A methionine, set in a helix among largely polar neighbours, marks the site considered here on a DUF1090 family protein from Pseudomonas. The binder is a 124-residue nanobody, numbered sequentially rather than by an antibody scheme.

Target sequence: MKRTALFFAAAVLASPAFAADDLCTVKMQQLDDNTNAMETLGSPLKEQVEEHKMMAEKARSAGNSEDCATHATKALELLMKTDSQVN

Starting nanobody: EVQLVESGGGLVQPGGSLRLSCAASGRTSGFYRAGWYRQAPGKGRELVAGISSRGDNTGYADSVKGRFTISRDNAKNTLYLQMNSLRPEDTAVYYCAFFRLVLVETSRDNYFYWGQGTLVTVSS

In silico complex, binder last:
């Protein structure tokens, strides 16, 4: 699901468990949306990003939303390490 | 809208060289990574080379390492592929692609764009 961060109508976002589930979902979707760009990475950055993406997927499958969010966030940070938007 | 126009393809003998160019025009703000892909007859499209927006992170398919060089000129919104020591297995249609970073759901723009391709034929 693609959503802007400037709204969410969900009144139940107060719980830490819900916050971790939401963040895992958002970060994993961001990784999925950038899959083609990740293919263009050079070493060693490519392997670092792929490792964190794999760890996030494993954590999500195990129900560990906090580890999922941590690794997915790290993968996105690494993906952007050598980039800025081109005007 | 965005337009990507590849050029520089053609017929070349094994061992020869070609330089491909890809000029991007239109709404090009927000692009960051770019790359060259190729598709040989009857094969799937494969990555050939990728480059970061700053040009300091590049990646290459193993089959082209040491022979091909990707570069970009951000002032001209142009991507290049220098292809040296060409082999018959390099014969393919080559496509450039530019990518937008997708961090916000509300973007109406495509996440990446392809050109129409330029044919490279390597044959004696």
């Amino acid at each position: 699901m693609k959503r802007t961060a400037l709204f969410f109508a969900a009144a139940v976002l107060a719980s830490p468990a819900f916050a971790a589930d939401d963040l895992c979902t958002v970060k994993m979707q961001q990784l999925d949306d950038n899959t083609n760009a990740m293919e263009t990475l050079g070493s060693p950055l490519k392997e670092q990003v792929e490792e964190h993406k794999m760890m996030a997927e494993k954590a999500r499958s195990a129900g560990n939303s906090e580890d999922c969010a941590t690794h997915a966030t790290k993968a996105l940070e690494l993906l952007m390490k050598t980039d800025s938007q081109v005007n | 809208e965005v337009q990507l126009v590849e050029s520089g393809g053609g017929l070349v003998q094994p061992g020869g060289s070609l330089r491909l160019s890809c000029a991007a025009s239109g709404r090009t703000s927000g692009f960051y990574r770019a790359g060259w892909y190729r598709q040989a007859p009857g094969k799937g499209r494969e990555l050939v080379a990728g480059i970061s927006s700053r040009g300091d992170n590049t990646g290459y398919a193993d089959s082209v390492k040491g022979r091909f060089t990707i570069s970009r000129d951000n002032a001209k919104n142009t991507l290049y592929l220098q292809m040296n020591s060409l082999r018959p297995e390099d014969t393919a249609v080559y496509y450039c692609a530019f990518f937008r970073l997708v961090l916000v759901e509300t973007s109406r723009d495509n996440y990446f764009y392809w050109g129409q391709g330029t044919l490279v034929t390597v044959s004696s």

All structures and changes in binding are computed, and none has been checked by experiment. Each mutant is made from, and compared with, the best design so far, called the parent. Mutations are always in the nanobody.

The first mutant, R33K, replaces a CDR1 arginine that hydrogen-bonds to the side chain and backbone of target Thr40, lies against Leu41 and forms a salt bridge with Asp83. Predicted affinity decreases sharply, and the complex cannot be modelled reliably. Lysine keeps the charge but probably cannot reproduce the arginine's spread of hydrogen bonds.

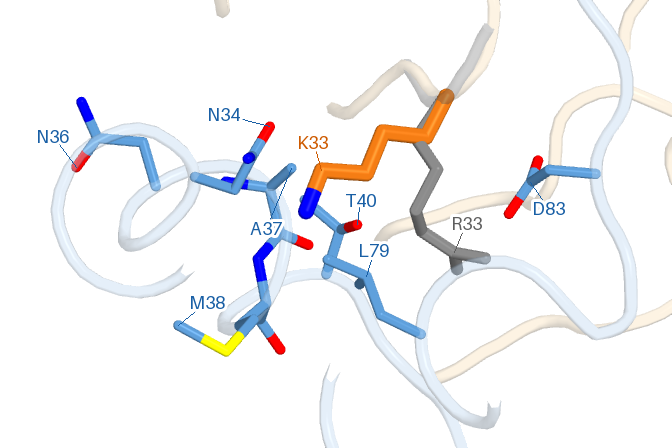
R33K laid onto the parent's pose near target Thr40 and Asp83, with the old side chain gray, the new one orange and target residues blue. These views use one predicted model apiece and draw its polar contacts as dashes; the text follows the consensus of the predictions, so the two can differ.

In CDR3, L101P alters a leucine resting on target Met80. Predicted binding is essentially unchanged. Proline still meets Met80, and nanobody Leu103 now joins it, perhaps offsetting the contact lost between nanobody Tyr32 and target Ala37. The parent is retained.

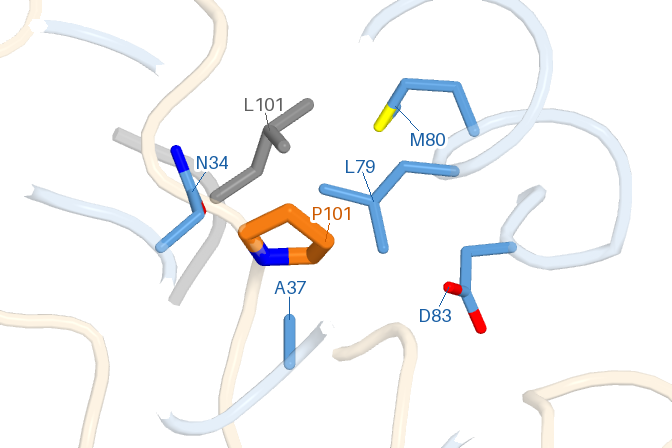
L101P with target Leu79 and Met80.

F99T removes a CDR3 ring that covers target Asn36, Ala37 and Thr40. The mutation is predicted to impair binding. No dependable pose emerges, but threonine is presumably too small to span this stretch of helix.

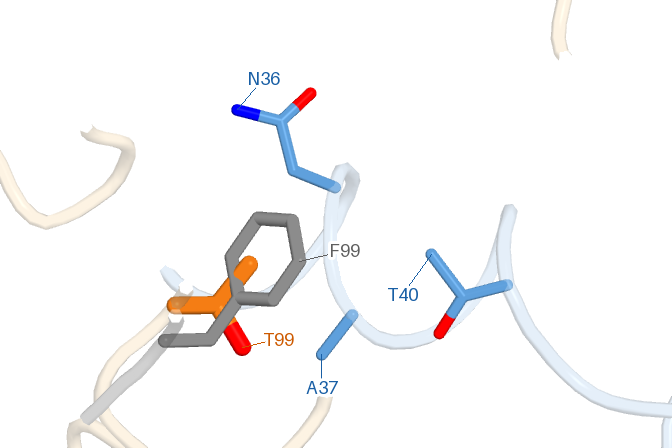
F99T with target Asn36, Ala37 and Thr40.

L101V shortens the leucine beside target Met80, and predicted affinity decreases. Valine still touches the methionine, so the contacts do not explain why it fares worse than proline.

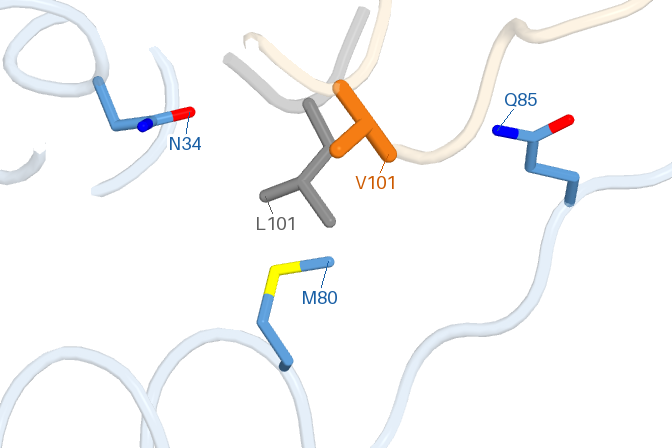
L101V with target Asn34, Met80 and Gln85.

V104Y/F112D changes two CDR3 residues: a valine with no stable target contact and a phenylalanine that grazes target Asn36. Together they are predicted to improve binding, and this mutant becomes the parent. Asp112 hydrogen-bonds to target Asn36, while Tyr104 brushes Gln30. Nanobody Leu101 gains target Leu79 and Leu103 gains Met80, although Tyr32 leaves Ala37. A carboxylate plausibly suits the asparagine's amide better than a ring does, but neither mutation is tested alone.

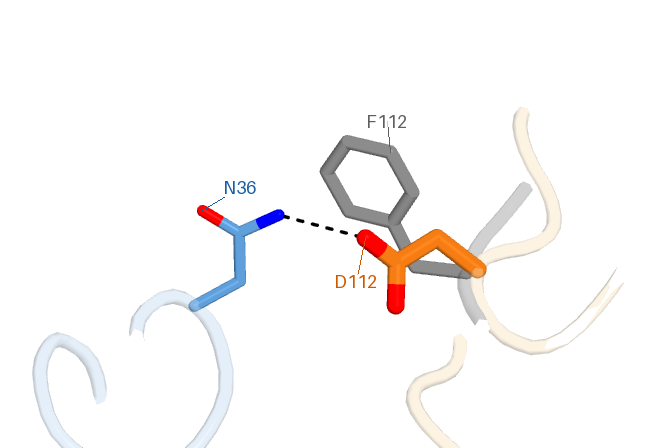
F112D with target Asn36.

G50K adds a long, charged side chain in CDR2, where glycine only skims target Thr40. A large decrease in predicted affinity follows, with no credible pose. There is probably too little room for lysine here.

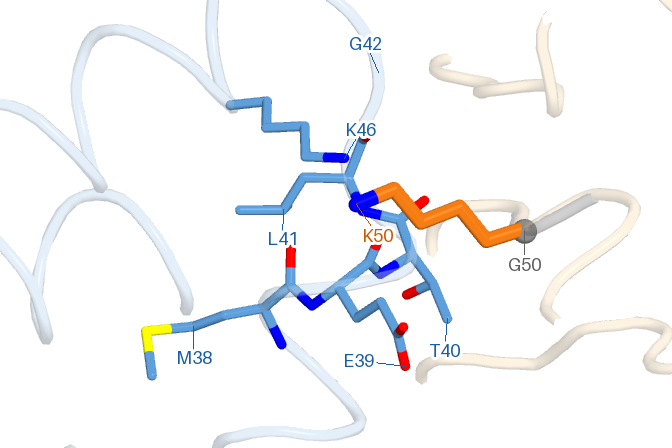
G50K laid onto the parent's pose near target Glu39, Thr40 and Leu41.

S52N/F99S enlarges a CDR2 serine lying against target Thr82 and removes the ring over Asn36, Ala37 and Thr40. The pair is predicted to impair binding severely, and its placement is uncertain. Loss of the ring probably contributes, given F99T, but the two effects cannot be separated.

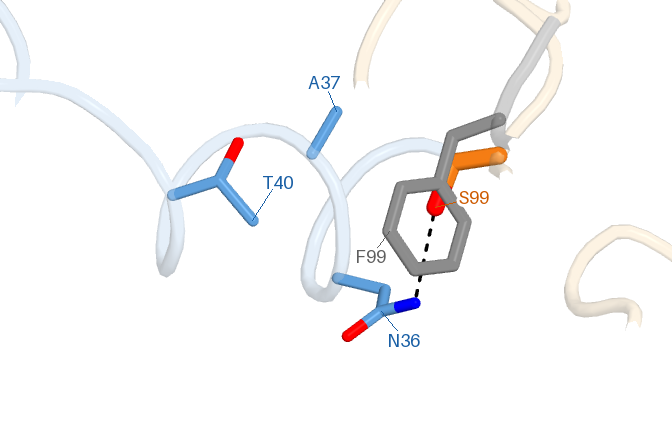
F99S with target Asn36, Ala37 and Thr40.

S52F changes only the serine next to target Thr82. Predicted affinity falls steeply, again without a trustworthy model of the complex. The likely cause is crowding where CDR2 approaches the target closely.

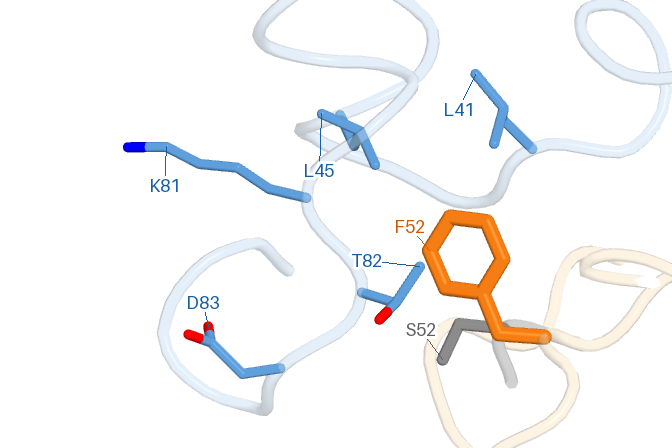
S52F with target Leu41, Thr82 and Asp83.

R33K/L103I combines two substitutions. In this parent, Arg33 hydrogen-bonds to target Ala37 and Thr40 and pairs with Asp83, while Leu103 touches Met80 and makes a backbone hydrogen bond to Gln30. The combination is predicted to impair binding. Lys33 keeps the salt bridge and bonds to target Thr82, but loses Thr40 and Leu41. Ile103 keeps Met80 without the Gln30 bond, and nanobody Asn110 gains a bond to the backbone of target Asp33. Either mutation may contribute, but the salt bridge appears insufficient by itself.

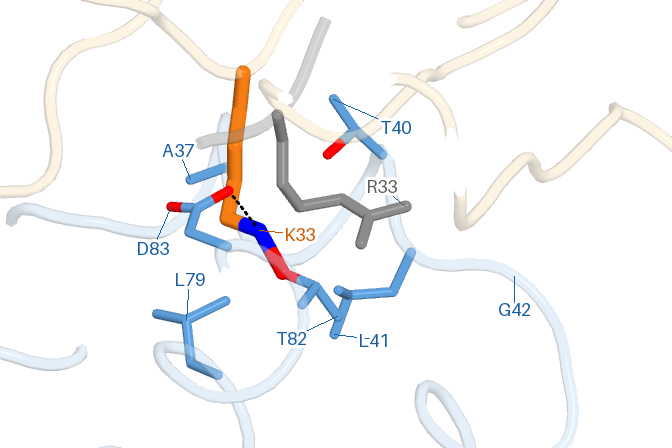
R33K with target Ala37, Thr40, Thr82 and Asp83.

R33H/V102A replaces the same arginine and trims a CDR3 valine that touches target Asp33 and bonds through its backbone to Asn34. Predicted affinity holds roughly steady, and the parent stays. His33 lacks the salt bridge but hydrogen-bonds to target Thr40 and Thr82 and remains against Leu41. Ala102 preserves the valine's contacts, while nanobody Leu47 loses Thr40. Although the second mutation clouds the comparison, bonding to Thr40 seems to matter more than charge at position 33.

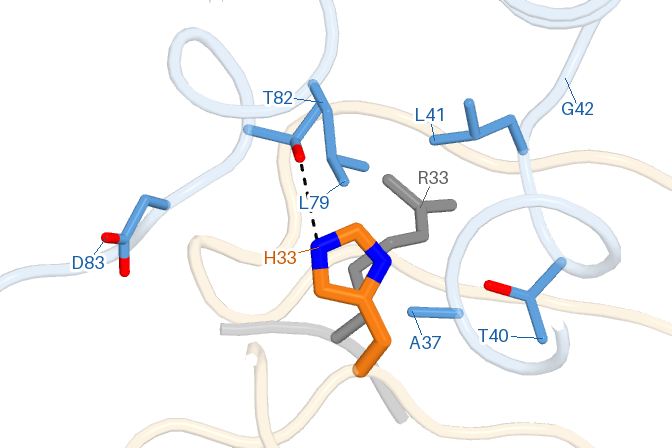
R33H with target Thr40, Leu41, Thr82 and Asp83.

F99T is next made in the current parent, where the ring still spans target Asn36, Ala37 and Thr40. Predicted affinity decreases here too. Threonine reaches only Ala37, and a new backbone bond from nanobody Val102 to target Gln30 apparently cannot make up for the lost coverage.

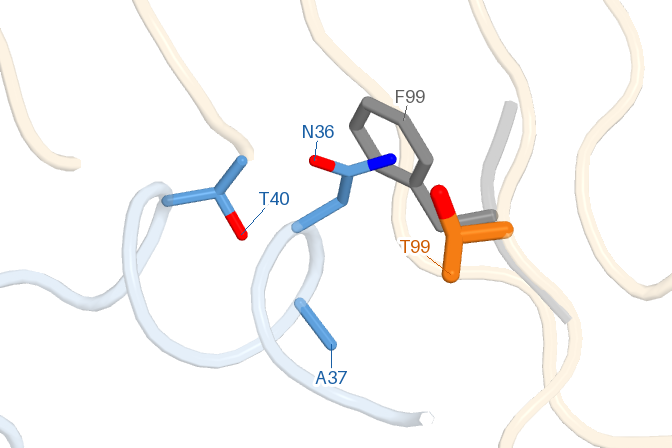
F99T in the later parent, with target Asn36, Ala37 and Thr40.

L103F/R108K changes the leucine that meets target Gln30 and Met80, along with a CDR3 arginine that has no lasting target contact. Little change in binding is predicted, and neither mutation is kept. Phe103 retains both contacts and extends to target Leu76 and Leu79, nanobody Phe31 gains Ser84 and Gln85, and Lys108 stays unengaged. More hydrophobic contact brings no evident benefit in this pairing.

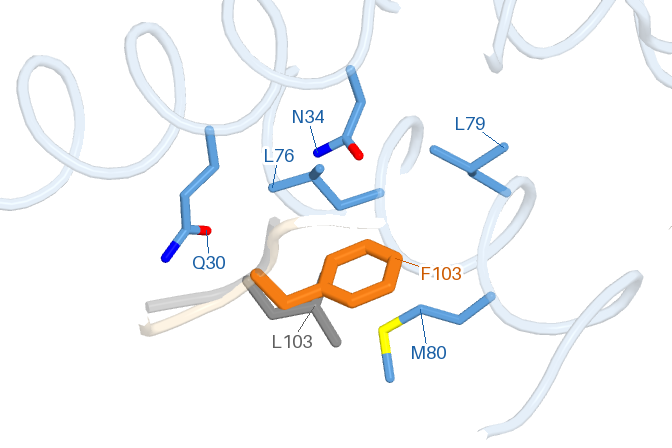
L103F with target Gln30, Leu76, Leu79 and Met80.

L103T puts a smaller, polar residue at the same position between target Gln30 and Met80. It is predicted to improve binding and is carried forward. Thr103 still touches Met80, while the backbone bond to Gln30 passes to nanobody Val102. Tyr104 settles against target Gln30 and hydrogen-bonds to Asp33, though nanobody Ser52 and Asn57 ease off Thr82. The gain may come from a better seating of the whole loop.

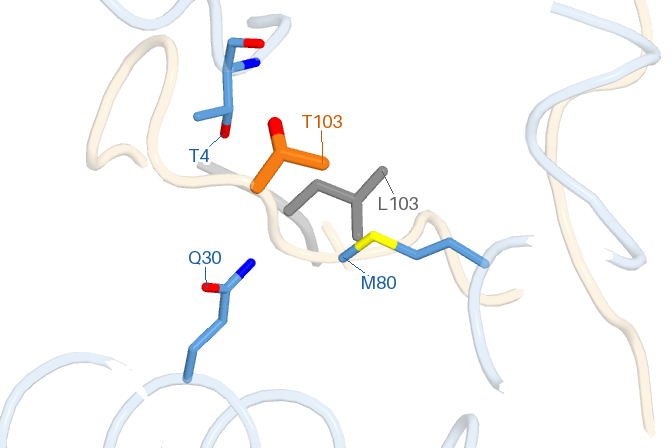
L103T with target Gln30 and Met80.

A34M lengthens a CDR1 alanine that has only marginal contact with target Thr40. Predicted affinity increases, making this the new parent. Methionine is just as peripheral, and nanobody Asn57 loses some contact with target Gly42, so the interface does not explain the gain. An effect on packing within the nanobody is possible.

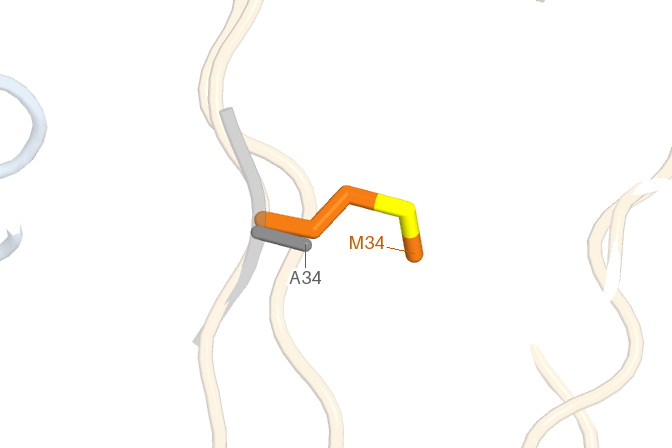
A34M, with no target residue close enough to be drawn.

S52G removes the serine side chain, which in this parent again touches target Thr82. The mutation is predicted to be neutral and is not retained. Glycine makes no persistent contact, while nanobody Tyr32 gains a backbone bond to target Asp83. Set beside S52F, this suggests that small size matters more than the hydroxyl.

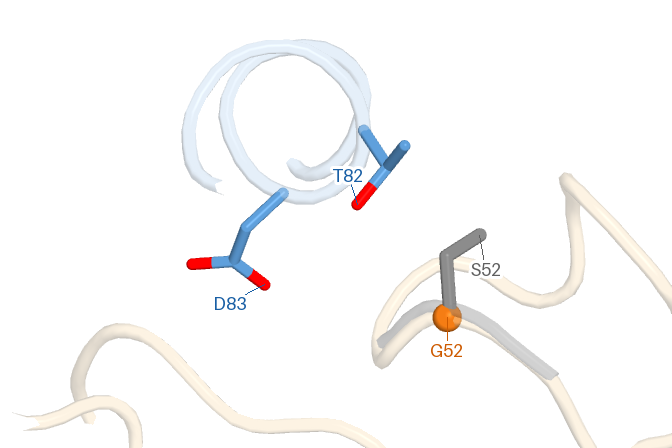
S52G with target Thr82 and Asp83.

V102P replaces a valine that lies against target Asp33 and Asn34, with backbone hydrogen bonds to Gln30 and Asn34. Proline is predicted to impair binding. The pose shifts, leaving Pro102 on target Met80 without either bond. Nanobody Tyr32 gains target Asn34, Ala37 and Leu79, but Tyr37, Leu101 and Thr103 lose contact with target Glu39, Leu79 and Met80, respectively. Unlike valine or alanine, proline has no backbone NH and restricts the loop, which probably explains the disruption.

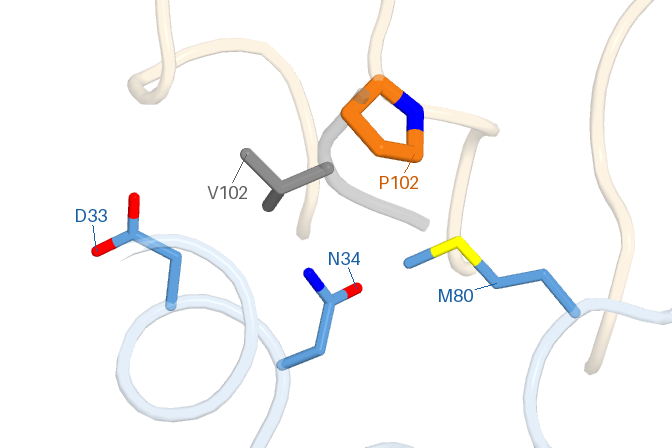
V102P with target Asp33, Asn34 and Met80.

The best design overall carries A34M/L103T/V104Y/F112D. Its predicted affinity is much higher than that of the starting nanobody, and its interface is modelled with confidence.

Final nanobody: EVQLVESGGGLVQPGGSLRLSCAASGRTSGFYRMGWYRQAPGKGRELVAGISSRGDNTGYADSVKGRFTISRDNAKNTLYLQMNSLRPEDTAVYYCAFFRLVTYETSRDNYDYWGQGTLVTVSS

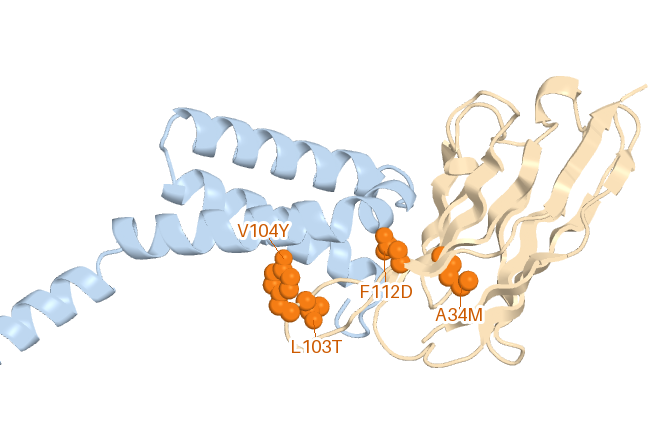
The final complex, with the target pale blue, the nanobody pale orange and the mutated side chains as orange spheres.

For this target, the predictions favor a binder that surrounds Thr40. Nanobody position 33 should hydrogen-bond to it, as arginine does and as histidine does in one double mutant. Position 99 calls for a broad side chain such as phenylalanine across target Asn36, Ala37 and Thr40. In CDR3, the models favor leucine or proline at 101 against target Met80, a backbone at 102 free to bond with Gln30 and Asn34, and threonine at 103. They also favor the pairing of Tyr104 and Asp112, which offers polar partners to target Asp33 and Asn36, and methionine at 34, for reasons that remain unclear. The changes predicted to weaken binding, and so best avoided, are lysine at 33 or 50, bulk at 52, small polar residues at 99, valine at 101 and proline at 102.